Side-chain substitutions in a minibinder against a bacterial restriction endonuclease

The site on this restriction endonuclease is built mostly from loops, in which small nonpolar patches lie among lysines, serines, threonines and exposed backbone. A binder has to cover the nonpolar surface while accommodating the charges and hydrogen-bonding groups around it. Nothing here is measured in a laboratory: all structures are predicted, and each effect is judged from the computed interface.

Target sequence: MNELQELASLIKQRNQIDSLISVIINRPAIIGHTGEYIASRIFGIRLAESASHKGIDGYFTDGSLQGRSVNIKWYTKKTGLLDINPDCLPDYFLVMTGGKGSAVSSKGKTLPWCIKHVYLFDAAELVNELAARGVGIGIATSVKKDMWEQAEIYPVQRNRLFEVNEEMARQLRLFDF

Starting binder, 73 residues: SVFSEDYDMSPEDVADFILEMSESSSEVVRRGKDFIRRDGVPKSDRRKIISRFEDFFPTEEEFQEAYQELLYA

Predicted complex (target, then binder):
């Protein structure tokens, strides 16, 4: 089998897998859509039908945050960076990340989709703290280590804004490859 | 500095994040420039960030143009 034949075979397999994922999530099988589906089912979030409200992916459906808006992010690697649009703030950022990774292993390679950590930021508090520290806000906003740690809800429950119960943790472990 | 021990990130992490969020070379340049200007990144760290972008550009000429634009942003 020459390299073009092998590539064609792999693309066909990828197309089949993407199609199966898209049936489950009822949207094209990209990381953002898939992450929104996962978060909606685990954390009780009603996804917005359309992107009529920039920066809001959905609303919490129960618990202490019921009715509050959320923007959902899934990054393949934990980098310390967060994409923030200050003109379109939700009530919360829910951020799922893969592992830290090494610079060598990640260069020029497709990173796997996995969930190693989940963070919940109160968006107004986050923006106020960044401004107080003199940090510029935007695409690739630098967020200090202690702010990530305080926001963590999985695998270590440090954030008091949202409790990750045992059922939620069990479901998250399905994606913790 | 955003690369101090108060942050758990490297210039390579910044480059990887920008590449993951970008769909075109123009987005890489725009976002790289925004980060460099916003955080006052010194040239030694800029070089580390920019060098990681090389394989994203289709030609060496395009990369070198982006390199100079970002280095002196």
């Amino acid at each position: 089998m020459n390299e073009l034949q092998e590539l064609a075979s792999l693309i066909k397999q990828r197309n089949q897998i993407d199609s199966l994922i898209s049936v489950i999530i009822n949207r094209p099988a990209i990381i953002g859509h898939t992450g929104e589906y996962i978060a909606s089912r685990i954390f009780g979030i009603r996804l917005a039908e359309s992107a009529s409200h920039k920066g809001i992916d959905g609303y919490f459906t129960d618990g202490s945050l019921q009715g509050r808006s959320v923007n959902i992010k899934w990054y393949t690697k934990k980098t310390g960076l967060l994409d923030i649009n200050p003109d379109c703030l939700p009530d919360y950022f829910l951020v799922m990340t893969g592992g830290k990774g090494s610079a060598v292993s990640s260069k020029g390679k497709t990173l796997p989709w996995c969930i190693k950590h989940v963070y919940l930021f109160d968006a107004a508090e986050l923006v106020n703290e960044l401004a107080a520290r003199g940090v510029g806000i935007g695409i690739a906003t630098s967020v200090k280590k202690d702010m990530w740690e305080q926001a963590e809800i999985y695998p270590v429950q440090r954030n008091r804004l949202f409790e990750v119960n045992e059922e939620m943790a069990r479901q998250l472990r399905l994606f913790d490859f | 500095s955003v690369f101090s021990e108060d942050y758990d990130m490297s210039p390579e992490d910044v480059a990887d994040f920008i590449l993951e969020m970008s769909e075109s070379s123009s987005e890489v340049v725009r976002r790289g420039k925004d980060f460099i200007r916003r955080d006052g990144v010194p040239k030694s760290d800029r070089r580390k960030i920019i060098s990681r972008f090389e394989d994203f550009f289709p030609t060496e000429e395009e990369f070198q143009e982006a390199y100079q634009e970002l280095l002196y942003a």

The binder meets the target through an N-terminal loop and three helices. Each trial modifies the best design so far and is compared with it.

The first trial makes the substitution Tyr7Lys in the binder's N-terminal loop, and predicted affinity is much lower. Tyr7 lies along target Ser142, Val143 and Lys144, whereas the lysine variant has no reliably placed complex. Losing the broad ring probably removes an anchor, and a positive charge beside target Lys144 may add to the cost. Tyr7 stays.

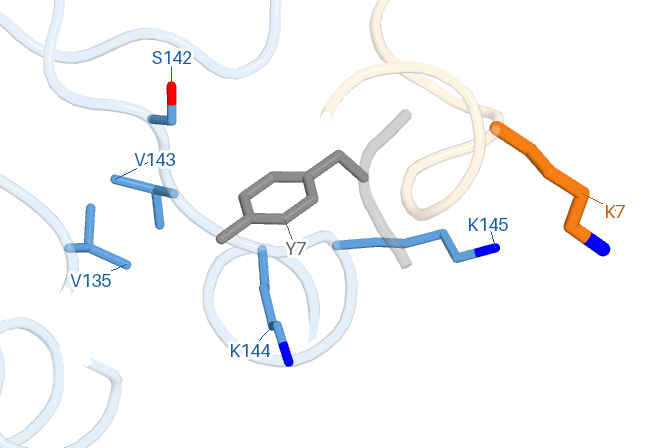
Tyr7Lys, overlaid on the earlier pose near target Ser142, Val143 and Lys144, with the old side chain gray, the new one orange and target residues blue. Throughout, dashed lines are the polar contacts of just the one model drawn; only those that persist from model to model count as bonds in the text.

The second trial combines Arg31His and Asp34Ala in helix 2, giving higher predicted affinity. Histidine keeps the contact that arginine makes with target Ile139, while alanine gives up the aspartate's marginal contact with the same residue. Binder Met21 now also reaches Ile139, although binder Asp16 loses a hydrogen bond to target Ser106. Less charge around a nonpolar side chain is a plausible benefit, but this trial alone cannot divide the credit. Both substitutions are carried forward.

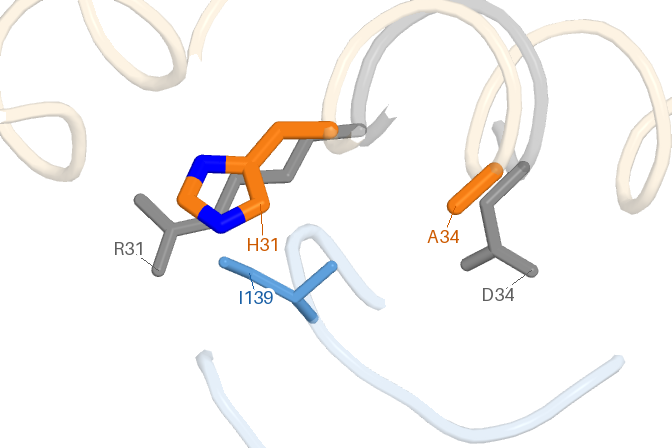
Arg31His and Asp34Ala beside target Ile139.

The third trial reverses one of the pair with Ala34Asp, and predicted affinity is essentially unchanged. Neither residue at position 34 holds a steady contact with the target. Since the aspartate can return at no evident cost, the preceding gain probably comes from Arg31His. The best design so far retains Ala34.

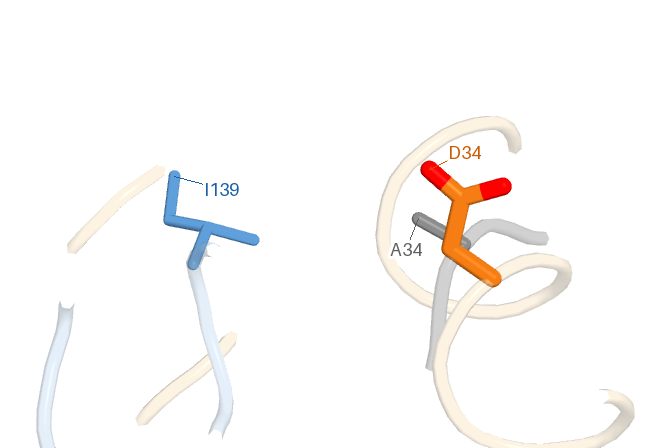
Ala34Asp, shown with target Ile139.

In the fourth trial, Phe17Tyr in helix 1 and Arg52Tyr in helix 3 together leave predicted affinity about the same. Binder Phe17 rests against target Tyr75, Thr79, Leu81, Leu82 and Ala140. Tyrosine keeps most of this, exchanges Leu82 for Ile139, and hydrogen-bonds to the backbone of target Asp83 and Ile139. Position 52 only grazes the target with either residue. The new bonds may merely repay the cost of taking a hydroxyl out of water, though the two substitutions could also offset each other. Neither is kept.

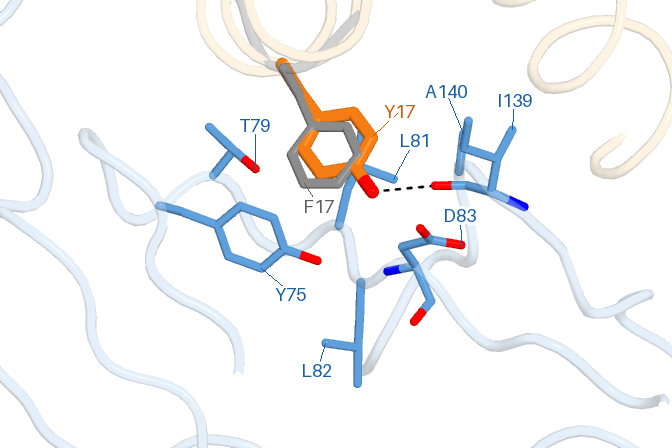
Phe17Tyr among target Tyr75, Thr79, Leu81, Leu82, Asp83, Ile139 and Ala140.

The fifth trial places Val14Arg in helix 1, and predicted affinity falls sharply. Valine sits against target Leu81, and with arginine the model finds no dependable binding arrangement. A long, charged side chain is probably a poor match in both size and polarity for this nonpolar contact. Valine is retained.

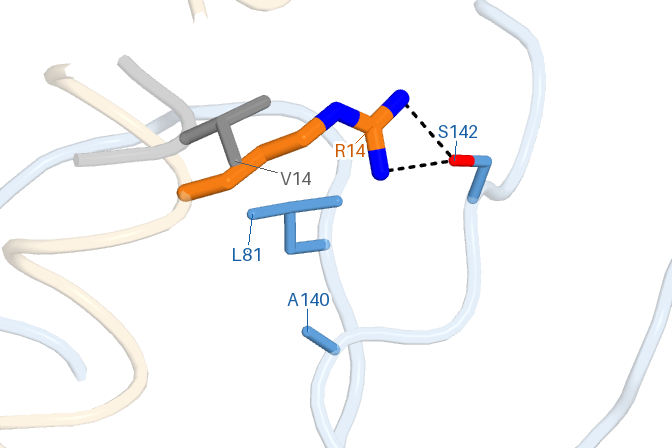
Val14Arg near target Leu81, Ala140 and Ser142.

With Phe35Gly in helix 2, the sixth trial gives far lower predicted affinity. The phenylalanine ring covers target Leu81 and Ala140, and without it the binder's position becomes uncertain. Glycine leaves no side chain to fill that space and also tends to destabilize helices, so both the interface and the binder's fold may suffer. The substitution is dropped.

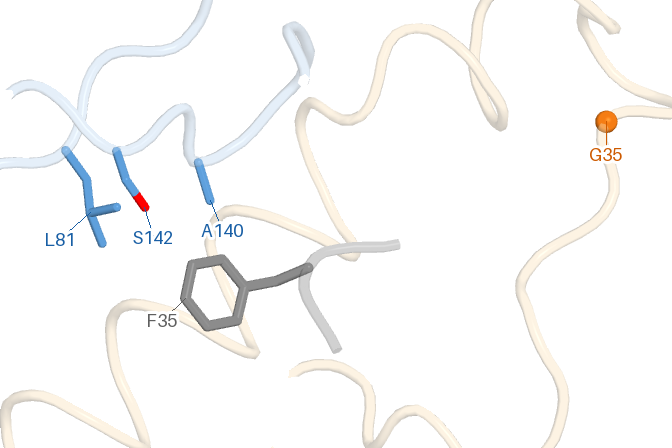
Phe35Gly, overlaid on the earlier pose near target Leu81, Ala140 and Ser142.

The seventh trial, Asp55Ser in helix 3, has no clear effect on predicted affinity. The aspartate only brushes target Lys107, and serine makes no persistent contact. Opposite charges that meet loosely in water often contribute little, which may be the case here. Asp55 remains.

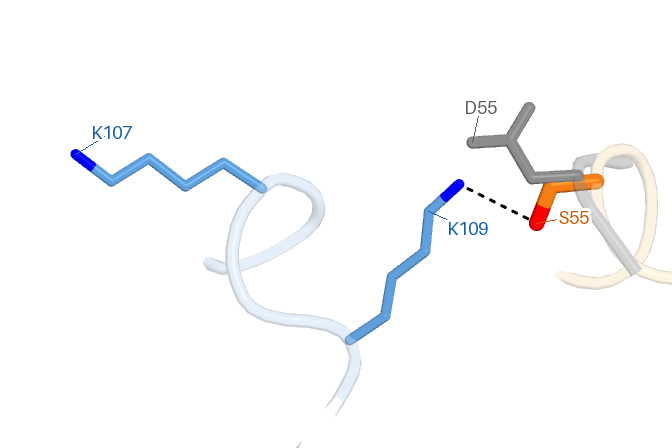
Asp55Ser near target Lys107 and Lys109.

The eighth trial introduces Ser51Glu, also in helix 3, and predicted affinity holds level. Neither side chain engages the target steadily, so the added negative charge has no apparent partner there. A contact between binder Val2 and target Ser142 disappears without evident cost. The best design so far is unchanged.

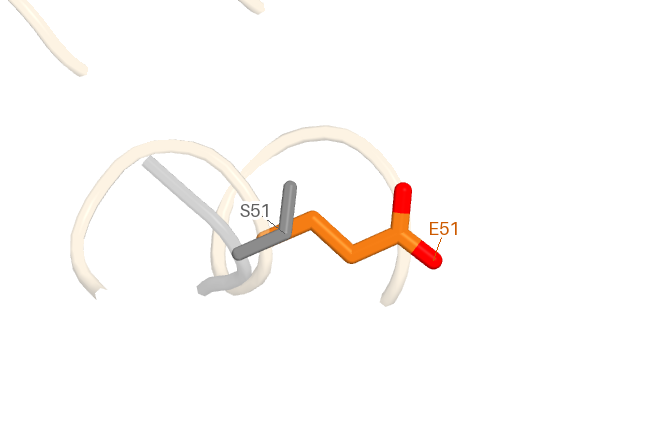
Ser51Glu, with no target residue close enough to be drawn.

The ninth trial makes Tyr7Asp in the N-terminal loop, and predicted affinity is much lower. Aspartate forms a salt bridge with target Lys144 but loses the tyrosine's contacts with Ser142 and Val143. The neighboring binder Asp6 loses its own salt bridge to Lys144 and its backbone hydrogen bond with target Lys145, so one ion pair simply replaces another. Because both charges fare badly at position 7, the likely common cause is loss of the ring that seats this loop. Tyrosine is kept.

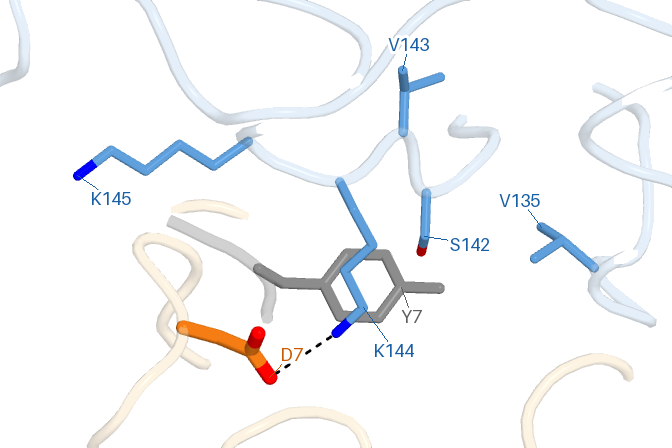
Tyr7Asp beside target Ser142, Val143, Lys144 and Lys145.

The tenth trial pairs Phe17Tyr with Met21Ser in helix 1, which lowers predicted affinity. Tyr17 hydrogen-bonds to target Tyr75 and Asp83 but no longer rests against Thr79. Methionine spans target Asp83 and Ile139, which the short serine scarcely reaches. As Phe17Tyr is tolerated in the fourth trial, the lost bulk at position 21 is the likelier cause, although Met21Ser is not tested alone. Both are discarded.

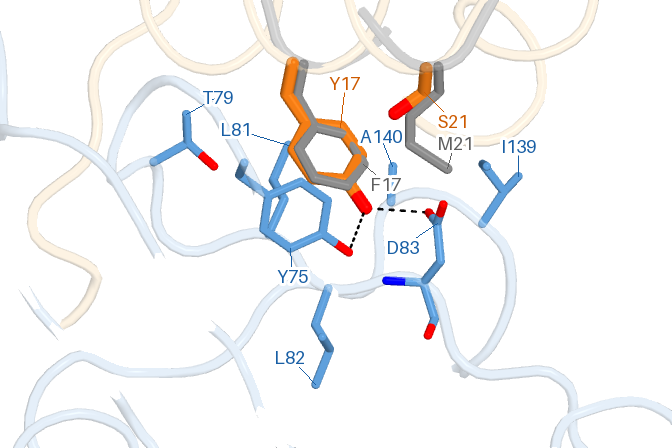
Phe17Tyr and Met21Ser near target Tyr75, Leu81, Asp83 and Ile139.

In the eleventh trial, Glu5Leu in the N-terminal loop reduces predicted affinity greatly. Glu5 hydrogen-bonds to target Lys145 through its backbone, and the leucine variant cannot be placed on the target with confidence. Leucine has the same backbone groups, so the contacts do not explain the result. A change in loop shape or weaker attraction to the lysine-rich surface is possible. Glu5 stays.

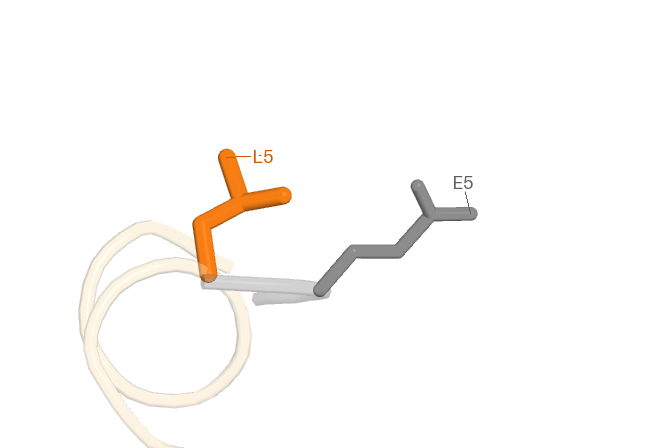
Glu5Leu, overlaid on the earlier pose, with no target residue close enough to be drawn.

The twelfth trial tests Asp13Asn in helix 1, and predicted affinity drops steeply. Aspartate forms salt bridges with both Lys77 and Lys100 of the target. Asparagine still touches target Thr79 and hydrogen-bonds to Lys77, but cannot form either ion pair. Binder Asp8 also loses its backbone hydrogen bond to Lys100, and its new salt bridges to target Lys78 and Lys145 do not compensate. The two side chains are nearly the same size, which points to charge as the requirement at position 13. Aspartate is retained.

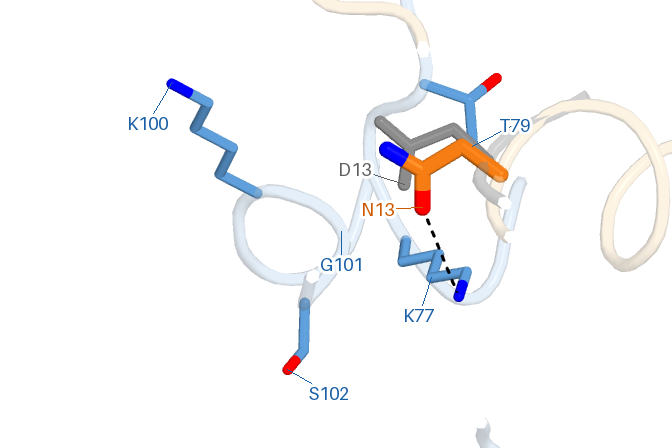
Asp13Asn near target Lys77, Thr79, Lys100 and Gly101.

The thirteenth trial substitutes Met9Ile in the loop just before helix 1, and predicted affinity is higher. Both residues contact target Gly80, Leu81 and Ser142, so no new partner accounts for the gain. Isoleucine is branched and less flexible than methionine, and may fill the same space with less loss of freedom on binding. Ile9 joins the best design so far.

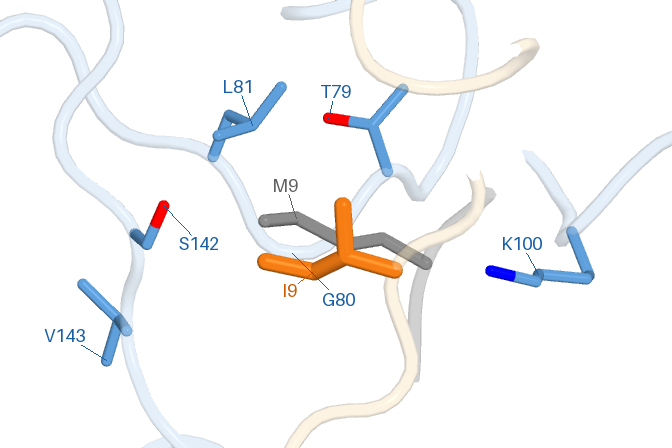
Met9Ile against target Gly80, Leu81 and Ser142.

Asp39Glu in helix 2, the fourteenth trial, raises predicted affinity. Aspartate lies at the limit of contact with target Gly136, Ala140 and Ser142, whereas glutamate, one carbon longer, hydrogen-bonds to Ser142. Asp39 makes this bond in the third and tenth trials without an overall gain, so the advantage may lie in reaching the serine more comfortably. Glu39 is carried forward.

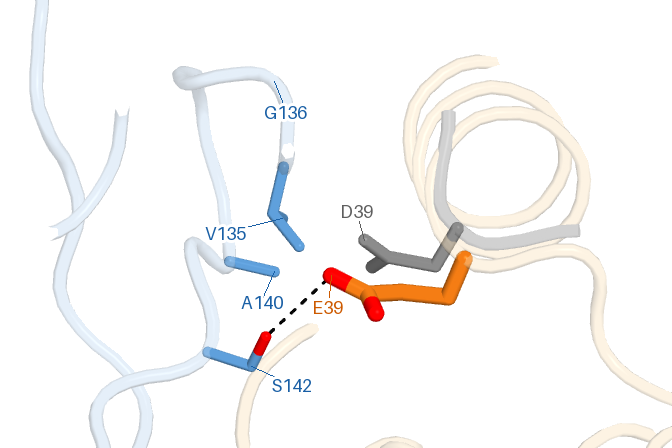
Asp39Glu near target Gly136, Ala140 and Ser142.

The fifteenth trial makes His31Tyr in helix 2, with little change in predicted affinity. Either ring lies against target Ile139. Binder Glu12 and Arg52 gain contacts with target Ala103, to no net effect. Position 31 appears to suit a ring better than the original arginine, without rewarding the larger one. Histidine stays.

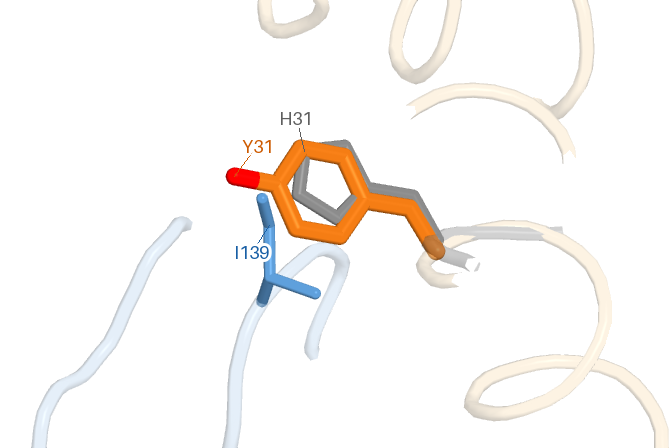
His31Tyr beside target Ile139.

For the sixteenth trial, Glu20Ala in helix 1, predicted affinity is lower. Glutamate hydrogen-bonds to both the side chain and the backbone of target Thr76, and alanine loses steady contact altogether. Binder Phe17 also parts from target Thr79. The carboxylate therefore seems to fasten this part of the helix to the target loop, and it is kept.

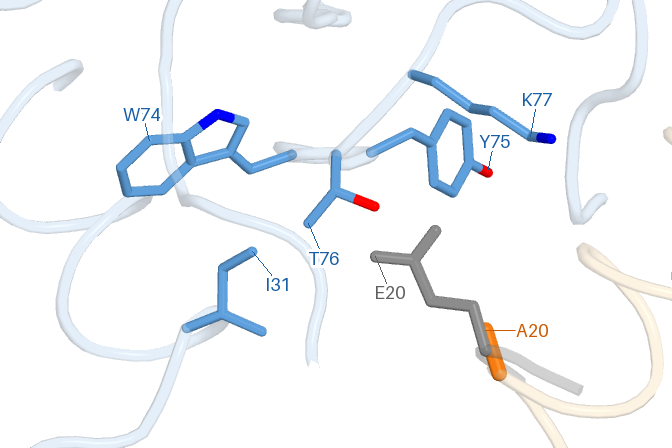
Glu20Ala near target Tyr75, Thr76 and Lys77.

The seventeenth trial combines Asp16Leu in helix 1 with Arg52Lys in helix 3, and predicted affinity declines. Asp16 makes a salt bridge with target Lys77 and a hydrogen bond to Ser106, while leucine offers only nonpolar contact with target Lys77 and Leu111. Arg52 sits near the like charge of Lys77, and its lysine replacement has no steady contact. Binder Glu20 and Glu39 also lose hydrogen bonds, to the Thr76 backbone and to Ser142. The lost polar contacts of Asp16 are a plausible cause, but the two substitutions are not separated. Neither is adopted.

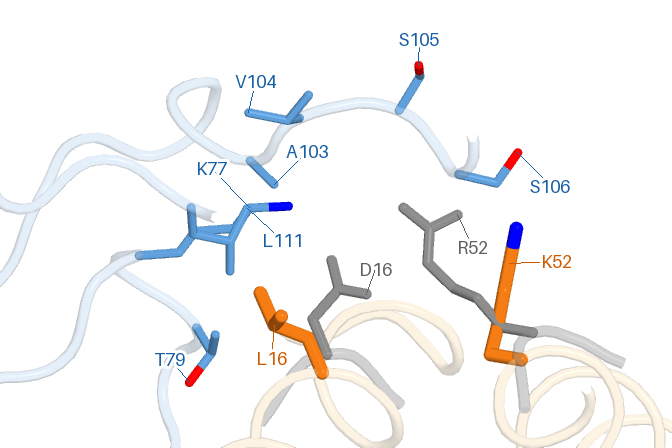
Asp16Leu and Arg52Lys near target Lys77, Ser106 and Leu111.

The best design overall emerges from the fourteenth trial and carries Met9Ile, Arg31His, Asp34Ala and Asp39Glu. Its predicted affinity is much higher than that of the starting binder, and its interface is modelled with confidence.

Final binder sequence: SVFSEDYDISPEDVADFILEMSESSSEVVRHGKAFIRREGVPKSDRRKIISRFEDFFPTEEEFQEAYQELLYA

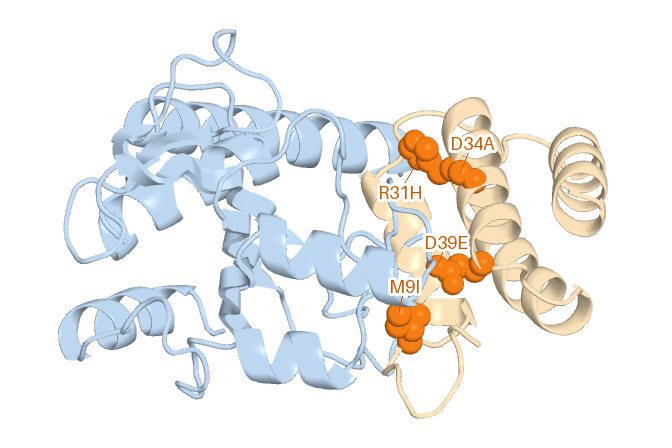
The final complex, with the target pale blue, the binder pale orange and the side chains that differ from the start as orange spheres.

The predictions favor a nonpolar center over target Leu81, Ile139 and Ala140. On the binder, this means isoleucine at position 9, a compact nonpolar residue at 14, aromatic rings at 17 and 35, probably a long nonpolar side chain at 21, and histidine or tyrosine at 31. Tyr7 supplies another anchor along target residues 142 to 144, and in the final model it also hydrogen-bonds to target Arg133.

Around this center, the predictions favor precisely placed carboxylates: Asp13 between target Lys77 and Lys100, Glu20 at Thr76, Glu39 at Ser142 and, less certainly, Asp16 at Lys77. Binder Glu5 is also worth keeping, though the reason is unclear. They disfavor charged replacements at positions 7 and 14, removal of the ring at 35, and neutralization of Asp13. Binder positions 34, 51 and 55 tolerate the changes tried, suggesting that negative charge helps this binder mainly where it has a definite partner on the target.